# Shaping an antibody Fv against an ABM domain-containing protein

The site on this bacterial ABM domain-containing protein poses a problem of mixed chemistry. Its helices, strands and loops place hydrophobic side chains right beside acids, arginines and a glutamine. A binder has to cover the nonpolar surface while finding partners for the polar groups that it takes away from water. All structures and binding outcomes here are computed predictions, and none comes from an assay.

Target sequence: MPENLTVIAHLRAKPGQETALRDALTALVEPTLREPGCIAYDLHVAVDEAGSFHFHEVWRGPDEHAANLQRPHLRAFLAQADDLLDGDIHVNLLRRLAPVT

Starting Fv: VH: DVQLQESGPSLVKPSQTLSLTCSVTGDSRYLNLYSWIRKFPGNRLEYMGYVMYAGYNSYNPSLKSRISITRDTSKNQYYLDLNSVTTEDTATYYCANQIYDYWGQGTLVTVSA VL: DIVLTQSPATLSVTPGNSVSLSCRASQSVGESLHWYQQKSHESPRLLIKYASELDSGIPSRFSGSGSGTDFTLSINSVETEDFGMYFCQQGYVMPPTFGGGTKLEIK

Backbone model:
């Protein structure tokens, strides 16, 4: 059986770039939801840190996530990421163990 | 200033394993993915497979279980193994990144009986 | 797999004239269609990404257009350095696939 891939990504804005990062990340949501194999693409901000963002993503499989990494909207964001991010993008590729939906 | 360079043998006998190395320098972009692509005589290009950040890899189904792509992130090197080669595997082998905006110089591998 | 069909297989052109190369996909690839040039004994060189975006350092005489299934690479005023092979490649869904190429040669 094909297993969905869960991806959790954490991005932190440079001081003073919190709004710019939020806007850039928000712009990724609608185009990404239209991609083949995208099941979920939810953007979150930390309750106690305005510049700390998380994506909770679900993809039909790892190949669909790999294709997402090559989409023009994602590559355009990643090209400007050095100006916006404090540090790296921390990403976890996960297999869901407990069925929730 | 991203540079990719393939290395390995130029001649392999049928039924042996073809092993190649891709050495990468200067690629500081996020969430990198590296692919192997080959060009047959007659100019046909074939995607072979990739390895991406976090070590996940995927292969062209046409190569079935003959292919293995691995990495050593401490050396920034990516490896191709192609098992049980035949003369039809004679090709120029390239490594390339992401949307293939950077390619290695290519290495011609001849499989000769 | 998505099949990319390039036409014509060979184009003979006198330098200074303009040409167009066609790439047709067996199903929609959106704008995830890229064009490469490959000269003899060289690696492929990315020319156009995402159907119409010129890659850095590529001369403005190159341009790309199209979306979905029909794509065109245009070269205005072909120069002698432009002769070689041209390939299209889709990156919309895995596995990535390439067209069979168009050979651009001197007339």
């Amino acid at each position: 059986m094909p297993e969905n891939l869960t991806v959790i990504a954490h991005l932190r804005a440079k001081p003073g770039q919190e709004t710019a990062l939020r806007d850039a990340l928000t712009a990724l949501v609608e185009p990404t939801l239209r991609e083949p194999g995208c099941i979920a693409y939810d953007l979150h901000v930390a309750v106690d840190e305005a510049g700390s963002f998380h994506f909770h993503e679900v993809w039909r499989g790892p190949d669909e996530h790999a294709a997402n990494l090559q989409r023009p909207h994602l590559r355009a964001f990643l090209a400007q990421a050095d100006d916006l991010l404090d540090g790296d993008i921390h990403v976890n590729l996960l297999r869901r163990l407990a069925p929730v939906t | 200033d991203v540079q990719l360079q393939e290395s390995g043998p130029s001649l392999v006998k049928p039924s042996q394993t073809l092993s190649l190395t891709c050495s990468v320098t200067g690629d500081s972009r996020y969430l990198n993915l590296y692919s192997w692509i080959r060009k047959f005589p007659g100019n046909r290009l074939e995607y072979m497979g990739y390895v991406m950040y976090a070590g996940y890899n995927s292969y062209n189904p046409s190569l079935k279980s003959r292919i293995s792509i691995t990495r050593d992130t401490s050396k920034n090197q990516y490896y191709l193994d192609l098992n049980s080669v035949t003369t039809e595997d004679t090709a120029t082998y390239y490594c390339a990144n992401q949307i293939y905006d950077y390619w290695g110089q290519g290495t011609l591998v001849t499989v000769s009986a | 797999d998505i099949v990319l069909t390039q036409s014509p297989a060979t184009l003979s052109v006198t330098p200074g004239n303009s040409v167009s190369l066609s790439c047709r996909a067996s199903q929609s690839v959106g704008e995830s269609l890229h064009w490469y040039q490959q000269k003899s004994h060289e690696s492929p060189r990315l020319l156009i990404k995402y159907a119409s975006e010129l890659d850095s350092g590529i001369p403005s005489r190159f341009s790309g257009s199209g979306s979905g299934t029909d794509f065109t690479l245009s070269i205005n005023s072909v120069e002698t350095e432009d002769f070689g092979m041209y390939f299209c490649q889709q990156g919309y869904v895995m596995p990535p696939t390439f067209g069979g190429g168009t050979k651009l040669e001197i007339k």

Residues are numbered sequentially along each chain, without an antibody numbering scheme. At the start, heavy-chain Y30 covers target A81, L85 and I89, while heavy-chain Y50 and Y53 hydrogen-bond to target D63 and H65, respectively. The light chain meets the target mainly at P36 and from Q70 to P72. Each mutant is built from and compared with the template, meaning the best design so far.

## 1. Heavy-chain Y50R + light-chain Y50S

Predicted affinity falls far below that of the template. Heavy-chain Y50 normally hydrogen-bonds to target D63 and rests on A66, while light-chain Y50 bonds to the backbone of target Q70 and lies against R71 and P72. The mutant cannot be placed reliably on the target, so its contacts are unknown. Removing both rings plausibly takes away support on either side of the interface.

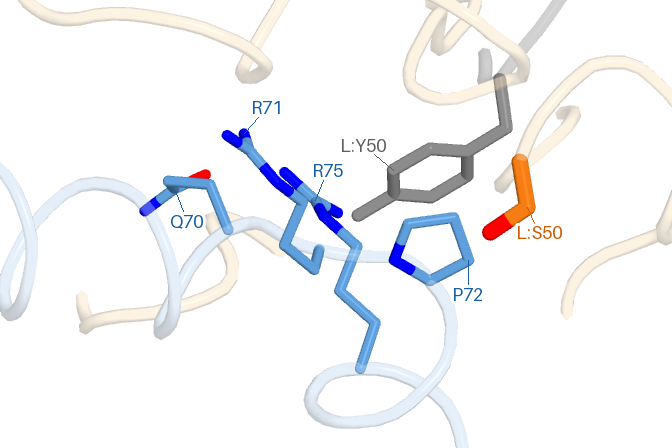
Light-chain Y50S beside target Q70, R71, P72 and R75, with the old side chain in gray, the new one in orange and the target residues in blue. Each close-up shows one of several predicted models, with close polar atoms joined by dashes; a bond that most other predictions lack is treated as absent in the text.

## 2. Heavy-chain Y30R + I99K

Applied to this binder, the pair is predicted to be severely detrimental to binding. In the template, heavy-chain Y30 covers its hydrophobic patch and hydrogen-bonds to target D82, and heavy-chain I99 touches target Q70. No dependable structure emerges for the mutant. One likely cost is bringing a charge against nonpolar surface, which cannot replace the water that the charge sheds.

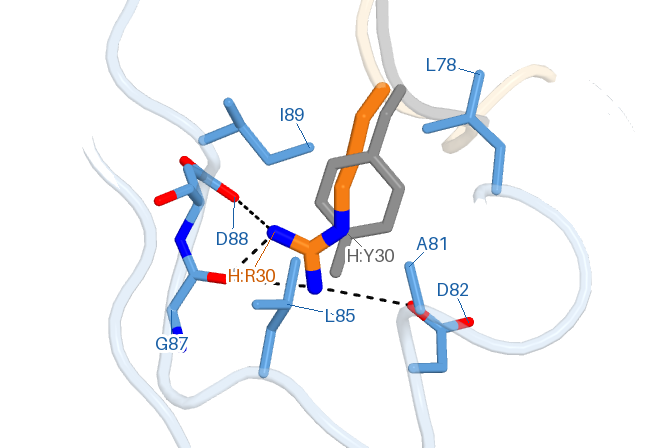
Heavy-chain Y30R among target L78, A81, D82, L85 and I89.

## 3. Heavy-chain Y50M + light-chain G91E

The expected effect is that binding gets weaker. Methionine keeps the contact with target A66 but cannot donate a hydrogen bond to D63, and heavy-chain Y53 also loses its bond to target H65. The new glutamate reaches target Q70, whereas glycine only grazes R71. Added contact here and elsewhere apparently fails to repay the lost hydrogen bonds.

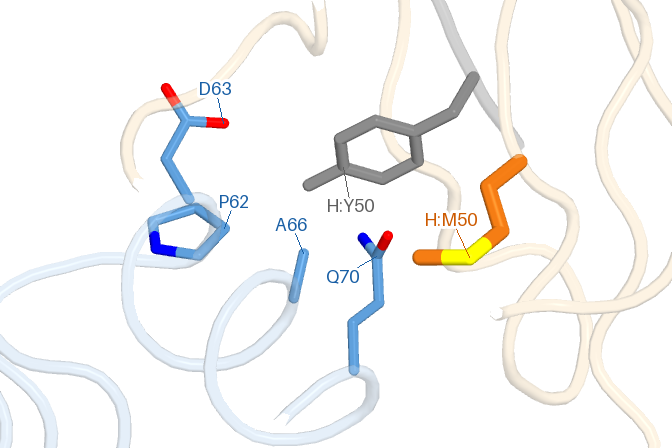
Heavy-chain Y50M with target P62, D63, A66 and Q70.

## 4. Heavy-chain Y30H + light-chain Y50W

The modelled complex is much less tight than the template's. Histidine retains the hydrogen bond to target D82 and the contact with I89, but lets go of A81 and L85. Tryptophan keeps target P72 while losing R71 and the bond to the Q70 backbone. Poorer coverage of the hydrophobic patch by a smaller, more polar ring is a plausible cause, although either substitution could contribute.

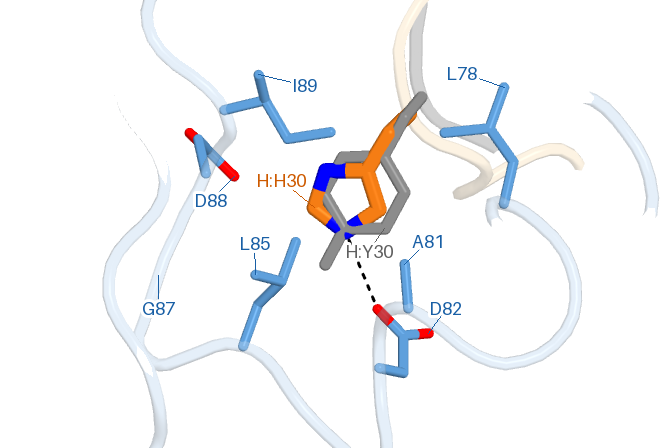
Heavy-chain Y30H near target A81, D82, L85 and I89.

## 5. Heavy-chain L33G + M52T

With these substitutions in place, the binder is expected to bind far worse. In the template, heavy-chain M52 lies against target H65 and A66, while heavy-chain L33 only brushes target A66 and Q70. The mutant's position is uncertain. Shortening both side chains may leave a gap over the target helix, and glycine may also loosen its own loop.

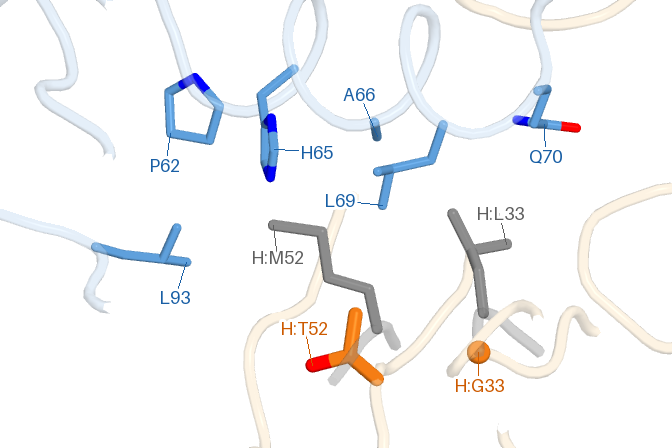
Heavy-chain M52T and L33G, laid onto the template's pose, with target H65, A66, L69 and Q70.

## 6. Heavy-chain Y56M + light-chain Y50L

Compared with the template, this mutant shows essentially no change in predicted affinity. Methionine preserves the contact with target P62 and adds L93. Leucine keeps target P72 but gives up R71 and the bond to the Q70 backbone. Elsewhere, heavy-chain R29 and D101 form salt bridges with target D82 and R75, respectively. Gains may balance losses, or the lost contacts may matter little. The starting design remains the template.

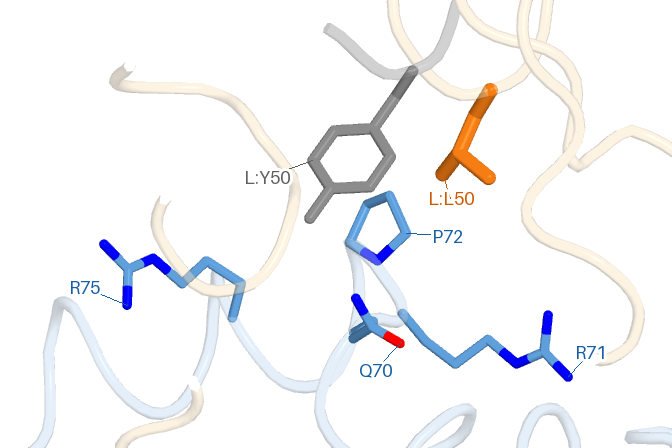
Light-chain Y50L next to target Q70, R71, P72 and R75.

## 7. Heavy-chain Y100V + light-chain Y92F

Predicted affinity improves on the template. Neither tyrosine nor valine at heavy-chain position 100 makes a persistent target contact. Light-chain F92 keeps the contact with target P36 and its own backbone's hydrogen bond to R71, but no longer lies against that arginine.

These local contacts do not explain the gain. Farther away, heavy-chain R29 leaves the like charge of target R75 for a salt bridge with D82, and heavy-chain Y30 and L31 add contact with target D82 and I89, respectively. The benefit may therefore come from a shift in how the Fv sits. Both substitutions enter the template.

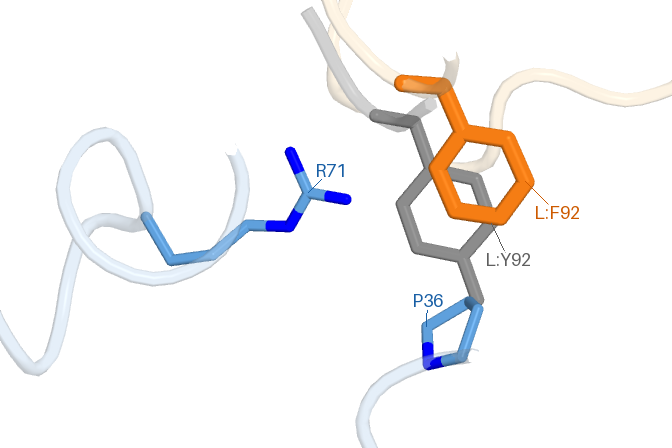
Light-chain Y92F with target P36 and R71.

## 8. Heavy-chain D101L + light-chain F92Y

Applied to the new template, this pair is predicted to be beneficial for binding. Heavy-chain D101 has a salt bridge with target R75 in that template, whereas leucine merely skims target Q70. The restored light-chain tyrosine again lies against target R71, and heavy-chain Y30 and L33 gain contact with target L78 and A66, respectively.

A salt bridge must repay the cost of desolvating its charges, so better packing can plausibly outweigh its loss. This mutant becomes the template, carrying heavy-chain Y100V + D101L with the original light chain.

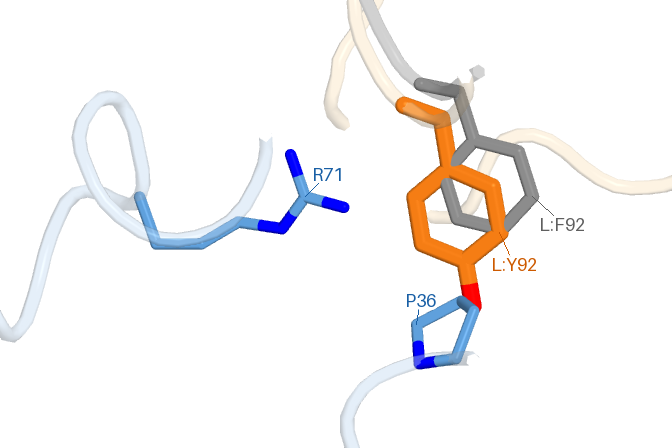
Light-chain F92Y with target P36 and R71.

## 9. Heavy-chain Y30F + I99M

Binding is expected to get neither stronger nor weaker. Phenylalanine covers target L78, A81, D82, L85 and I89 just as tyrosine does, losing only the hydrogen bond to D82. Methionine trades contact with target A66 and a backbone-mediated bond to Q70 for contact with A67 and Q70. This suggests that the ring at heavy-chain position 30 matters more than its hydroxyl. Neither substitution is kept.

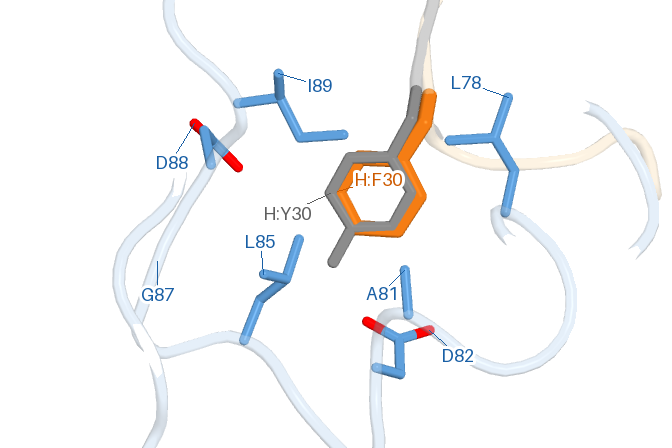
Heavy-chain Y30F among target L78, A81, D82, L85 and I89.

## 10. Heavy-chain S28G + Y56D

This mutant is modelled as binding far less tightly than the template. Glycine loses serine's faint contact with target R75 and L78. Aspartate still reaches target L93 but, unlike tyrosine, misses P62. A carboxylate beside nonpolar residues and a more flexible loop are both possible costs, despite a new hydrogen bond from heavy-chain Y50 to the backbone of target P62.

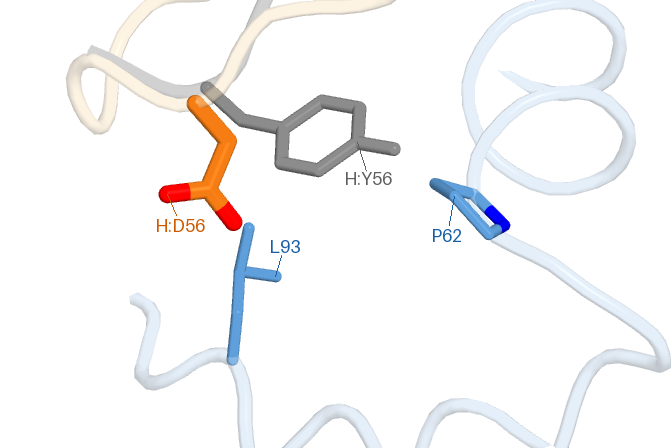
Heavy-chain Y56D beside target P62 and L93.

## 11. Heavy-chain Y30D + Y50R

With this pair in place, the prediction is for much poorer binding. The substitutions remove the ring covering the patch around target L85 and the ring that bonds to target D63. No trustworthy arrangement of the complex is found. Aspartate probably suits neither the hydrophobic patch nor the nearby target acids D82 and D88, and an arginine near D63 does not guarantee a useful salt bridge.

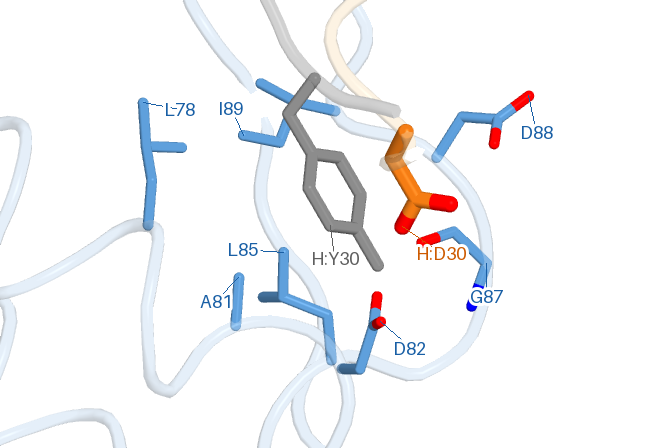
Heavy-chain Y30D near target L78, D82, L85, D88 and I89.

## 12. Heavy-chain L33F + Y50F

Relative to the template, the mutant shows a large loss of computed affinity. Heavy-chain F33 touches target A66 and L69, as leucine does. Heavy-chain F50 keeps target A66 but has no hydroxyl for D63. Target Q70 also loses its contact with heavy-chain Q98 and its bond to the heavy-chain I99 backbone, and light-chain Y92 leaves target P36. The missing hydroxyl, crowding by the larger F33, or both may be responsible.

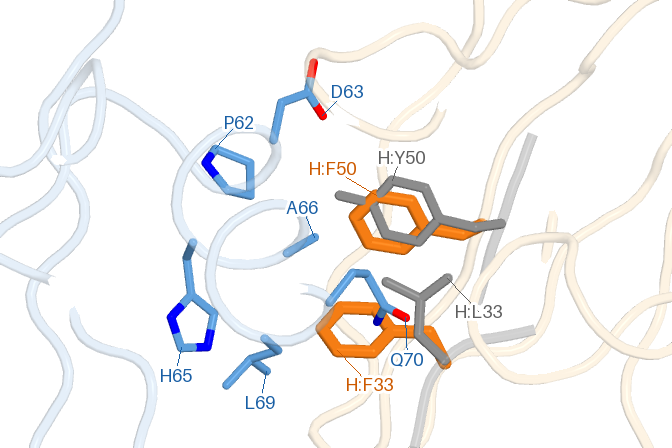
Heavy-chain L33F and Y50F with target D63, A66, L69 and Q70.

## 13. Heavy-chain Y53M + Y56E

Predicted affinity declines from the template. Heavy-chain Y53 hydrogen-bonds to target H65 and nestles against H65, L69 and V91, whereas methionine finds no lasting contact. Glutamate preserves the contacts with target P62 and L93, though it brings a charge to them. The vacated tyrosine site is the most visible explanation, but the charge may add to the cost.

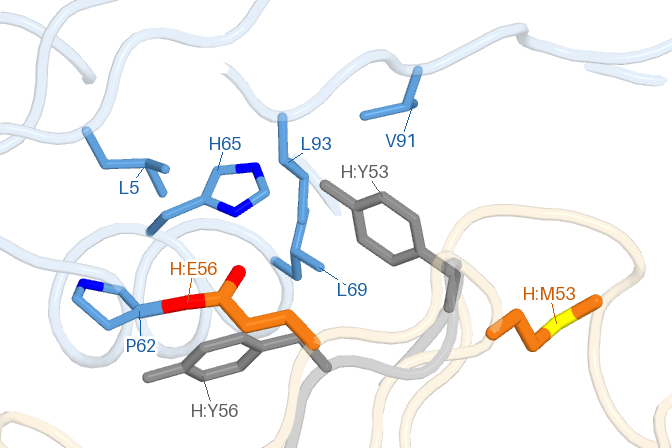
Heavy-chain Y56E and Y53M with target P62, H65, L69, V91 and L93.

## 14. Heavy-chain R29L + light-chain M94D

These substitutions are predicted to be highly detrimental to binding. In the template, heavy-chain R29 forms salt bridges with target D82 and D88, and light-chain M94 rests against target D63. The mutant's placement is too uncertain to read contacts from. Leucine cannot form salt bridges, however, and the new aspartate would probably repel target D63.

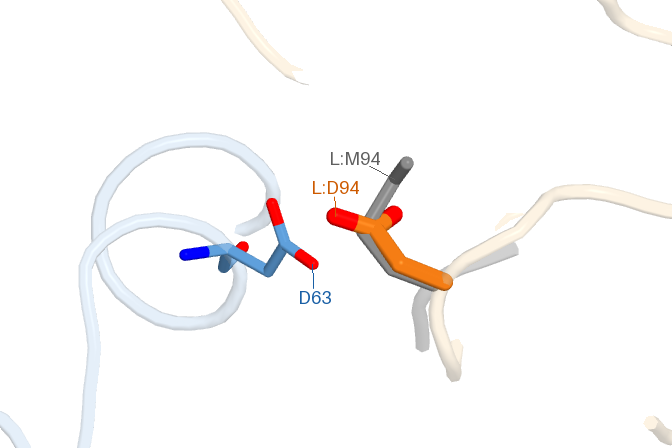
Light-chain M94D, laid onto the template's pose, beside target D63.

## 15. Heavy-chain Y53V + Y56W

The expected effect is much weaker binding. Valine makes none of tyrosine's steady contacts with target H65, L69 and V91, while tryptophan maintains those with target P62 and L93. A short, branched side chain presumably cannot span the distance that heavy-chain Y53 covers, and a larger ring nearby does not make up for it.

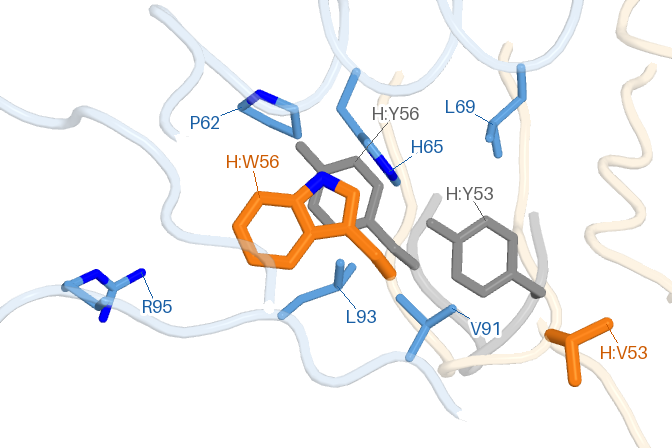
Heavy-chain Y56W and Y53V with target P62, H65, L69, V91 and L93.

## 16. Heavy-chain Y53L + L101F

The complex is predicted to hold together far less tightly than the template's. Leucine at heavy-chain position 53 also fails to engage target H65, L69 and V91. Heavy-chain F101 makes fuller contact with target Q70 than L101 does, and a backbone hydrogen bond to Q70 shifts from heavy-chain I99 to Q98. Hydrophobicity alone seems unable to replace Y53, although the rearrangement around Q70 may share the blame.

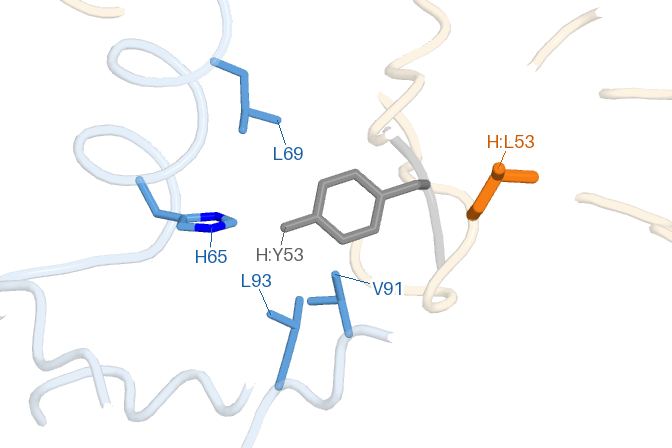
Heavy-chain Y53L near target H65, L69, V91 and L93.

## 17. Heavy-chain Y50V + light-chain G91L

With these changes, the binder is expected to bind worse. Valine loses tyrosine's hold on target D63 and A66. Light-chain L91 turns glycine's marginal contacts into packing against target Q70 and a bond from its backbone to R71. Meanwhile, light-chain Y92 no longer lies against target R71, heavy-chain L31 leaves target L69, and heavy-chain I99 loses its bond to target Q70. The losses appear to outweigh the gains.

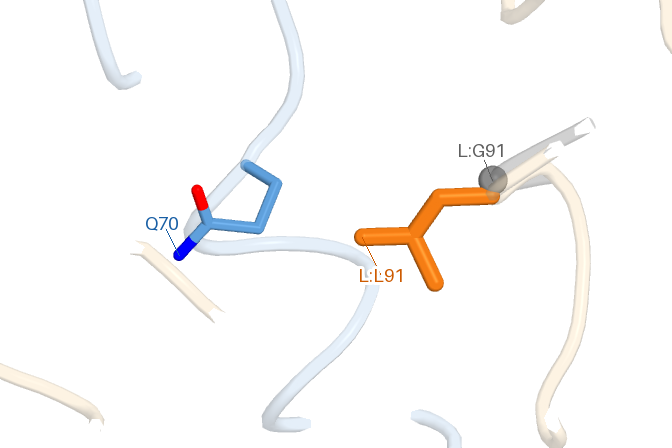
Light-chain G91L beside target Q70.

## The resulting design

The best design overall is mutant 8, which differs from the start by heavy-chain Y100V + D101L and is predicted to bind far better. Both substitutions lie in the third heavy-chain binding loop, and neither is tested alone, so the credit belongs to the pair.

Final Fv: VH: DVQLQESGPSLVKPSQTLSLTCSVTGDSRYLNLYSWIRKFPGNRLEYMGYVMYAGYNSYNPSLKSRISITRDTSKNQYYLDLNSVTTEDTATYYCANQIVLYWGQGTLVTVSA VL: DIVLTQSPATLSVTPGNSVSLSCRASQSVGESLHWYQQKSHESPRLLIKYASELDSGIPSRFSGSGSGTDFTLSINSVETEDFGMYFCQQGYVMPPTFGGGTKLEIK

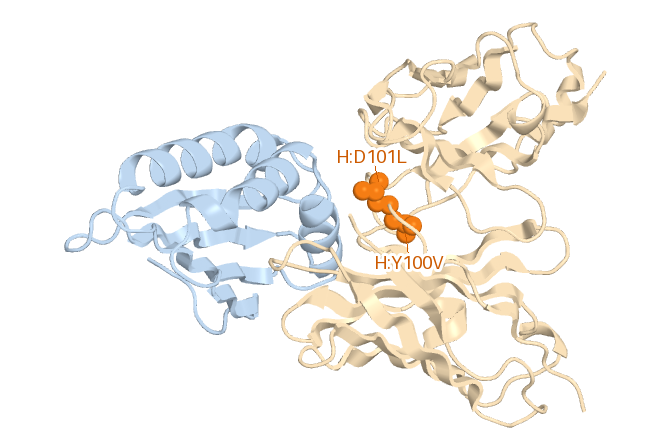
The whole final complex, with the target in pale blue, the binder in pale orange and the side chains of heavy-chain V100 and L101 as orange spheres.

## What this target wants from a binder

The predictions favor an interface carried by heavy-chain aromatic residues, though paired substitutions make each positional preference an inference. Heavy-chain position 30 suits a large, nonpolar ring over target L78, A81, L85 and I89, with the hydroxyl apparently optional. Heavy-chain positions 50 and 53 favor tyrosine, which combines packing with hydrogen bonds to target D63 and H65, respectively. Every mutant that replaces either one has lower predicted affinity.

Around these rings, the models favor arginine at heavy-chain position 29, facing target D82 and D88, and nonpolar side chains at heavy-chain positions 31, 33 and 52, around target L69. They also favor valine and leucine together at heavy-chain positions 100 and 101, perhaps for how they seat the loop. In the confidently modelled final interface, target Q70 hydrogen-bonds to the backbones of heavy-chain I99 and V100 and to light-chain H34. Some latitude exists at heavy-chain position 56 and light-chain position 50, which jointly tolerate methionine and leucine.

The predictions argue against charges at heavy-chain positions 30, 50 and 56, an acid facing target D63, and shrinking heavy-chain L33 and M52 together. They favor keeping the target's hydrophobic patches covered and its neighbouring polar groups paired.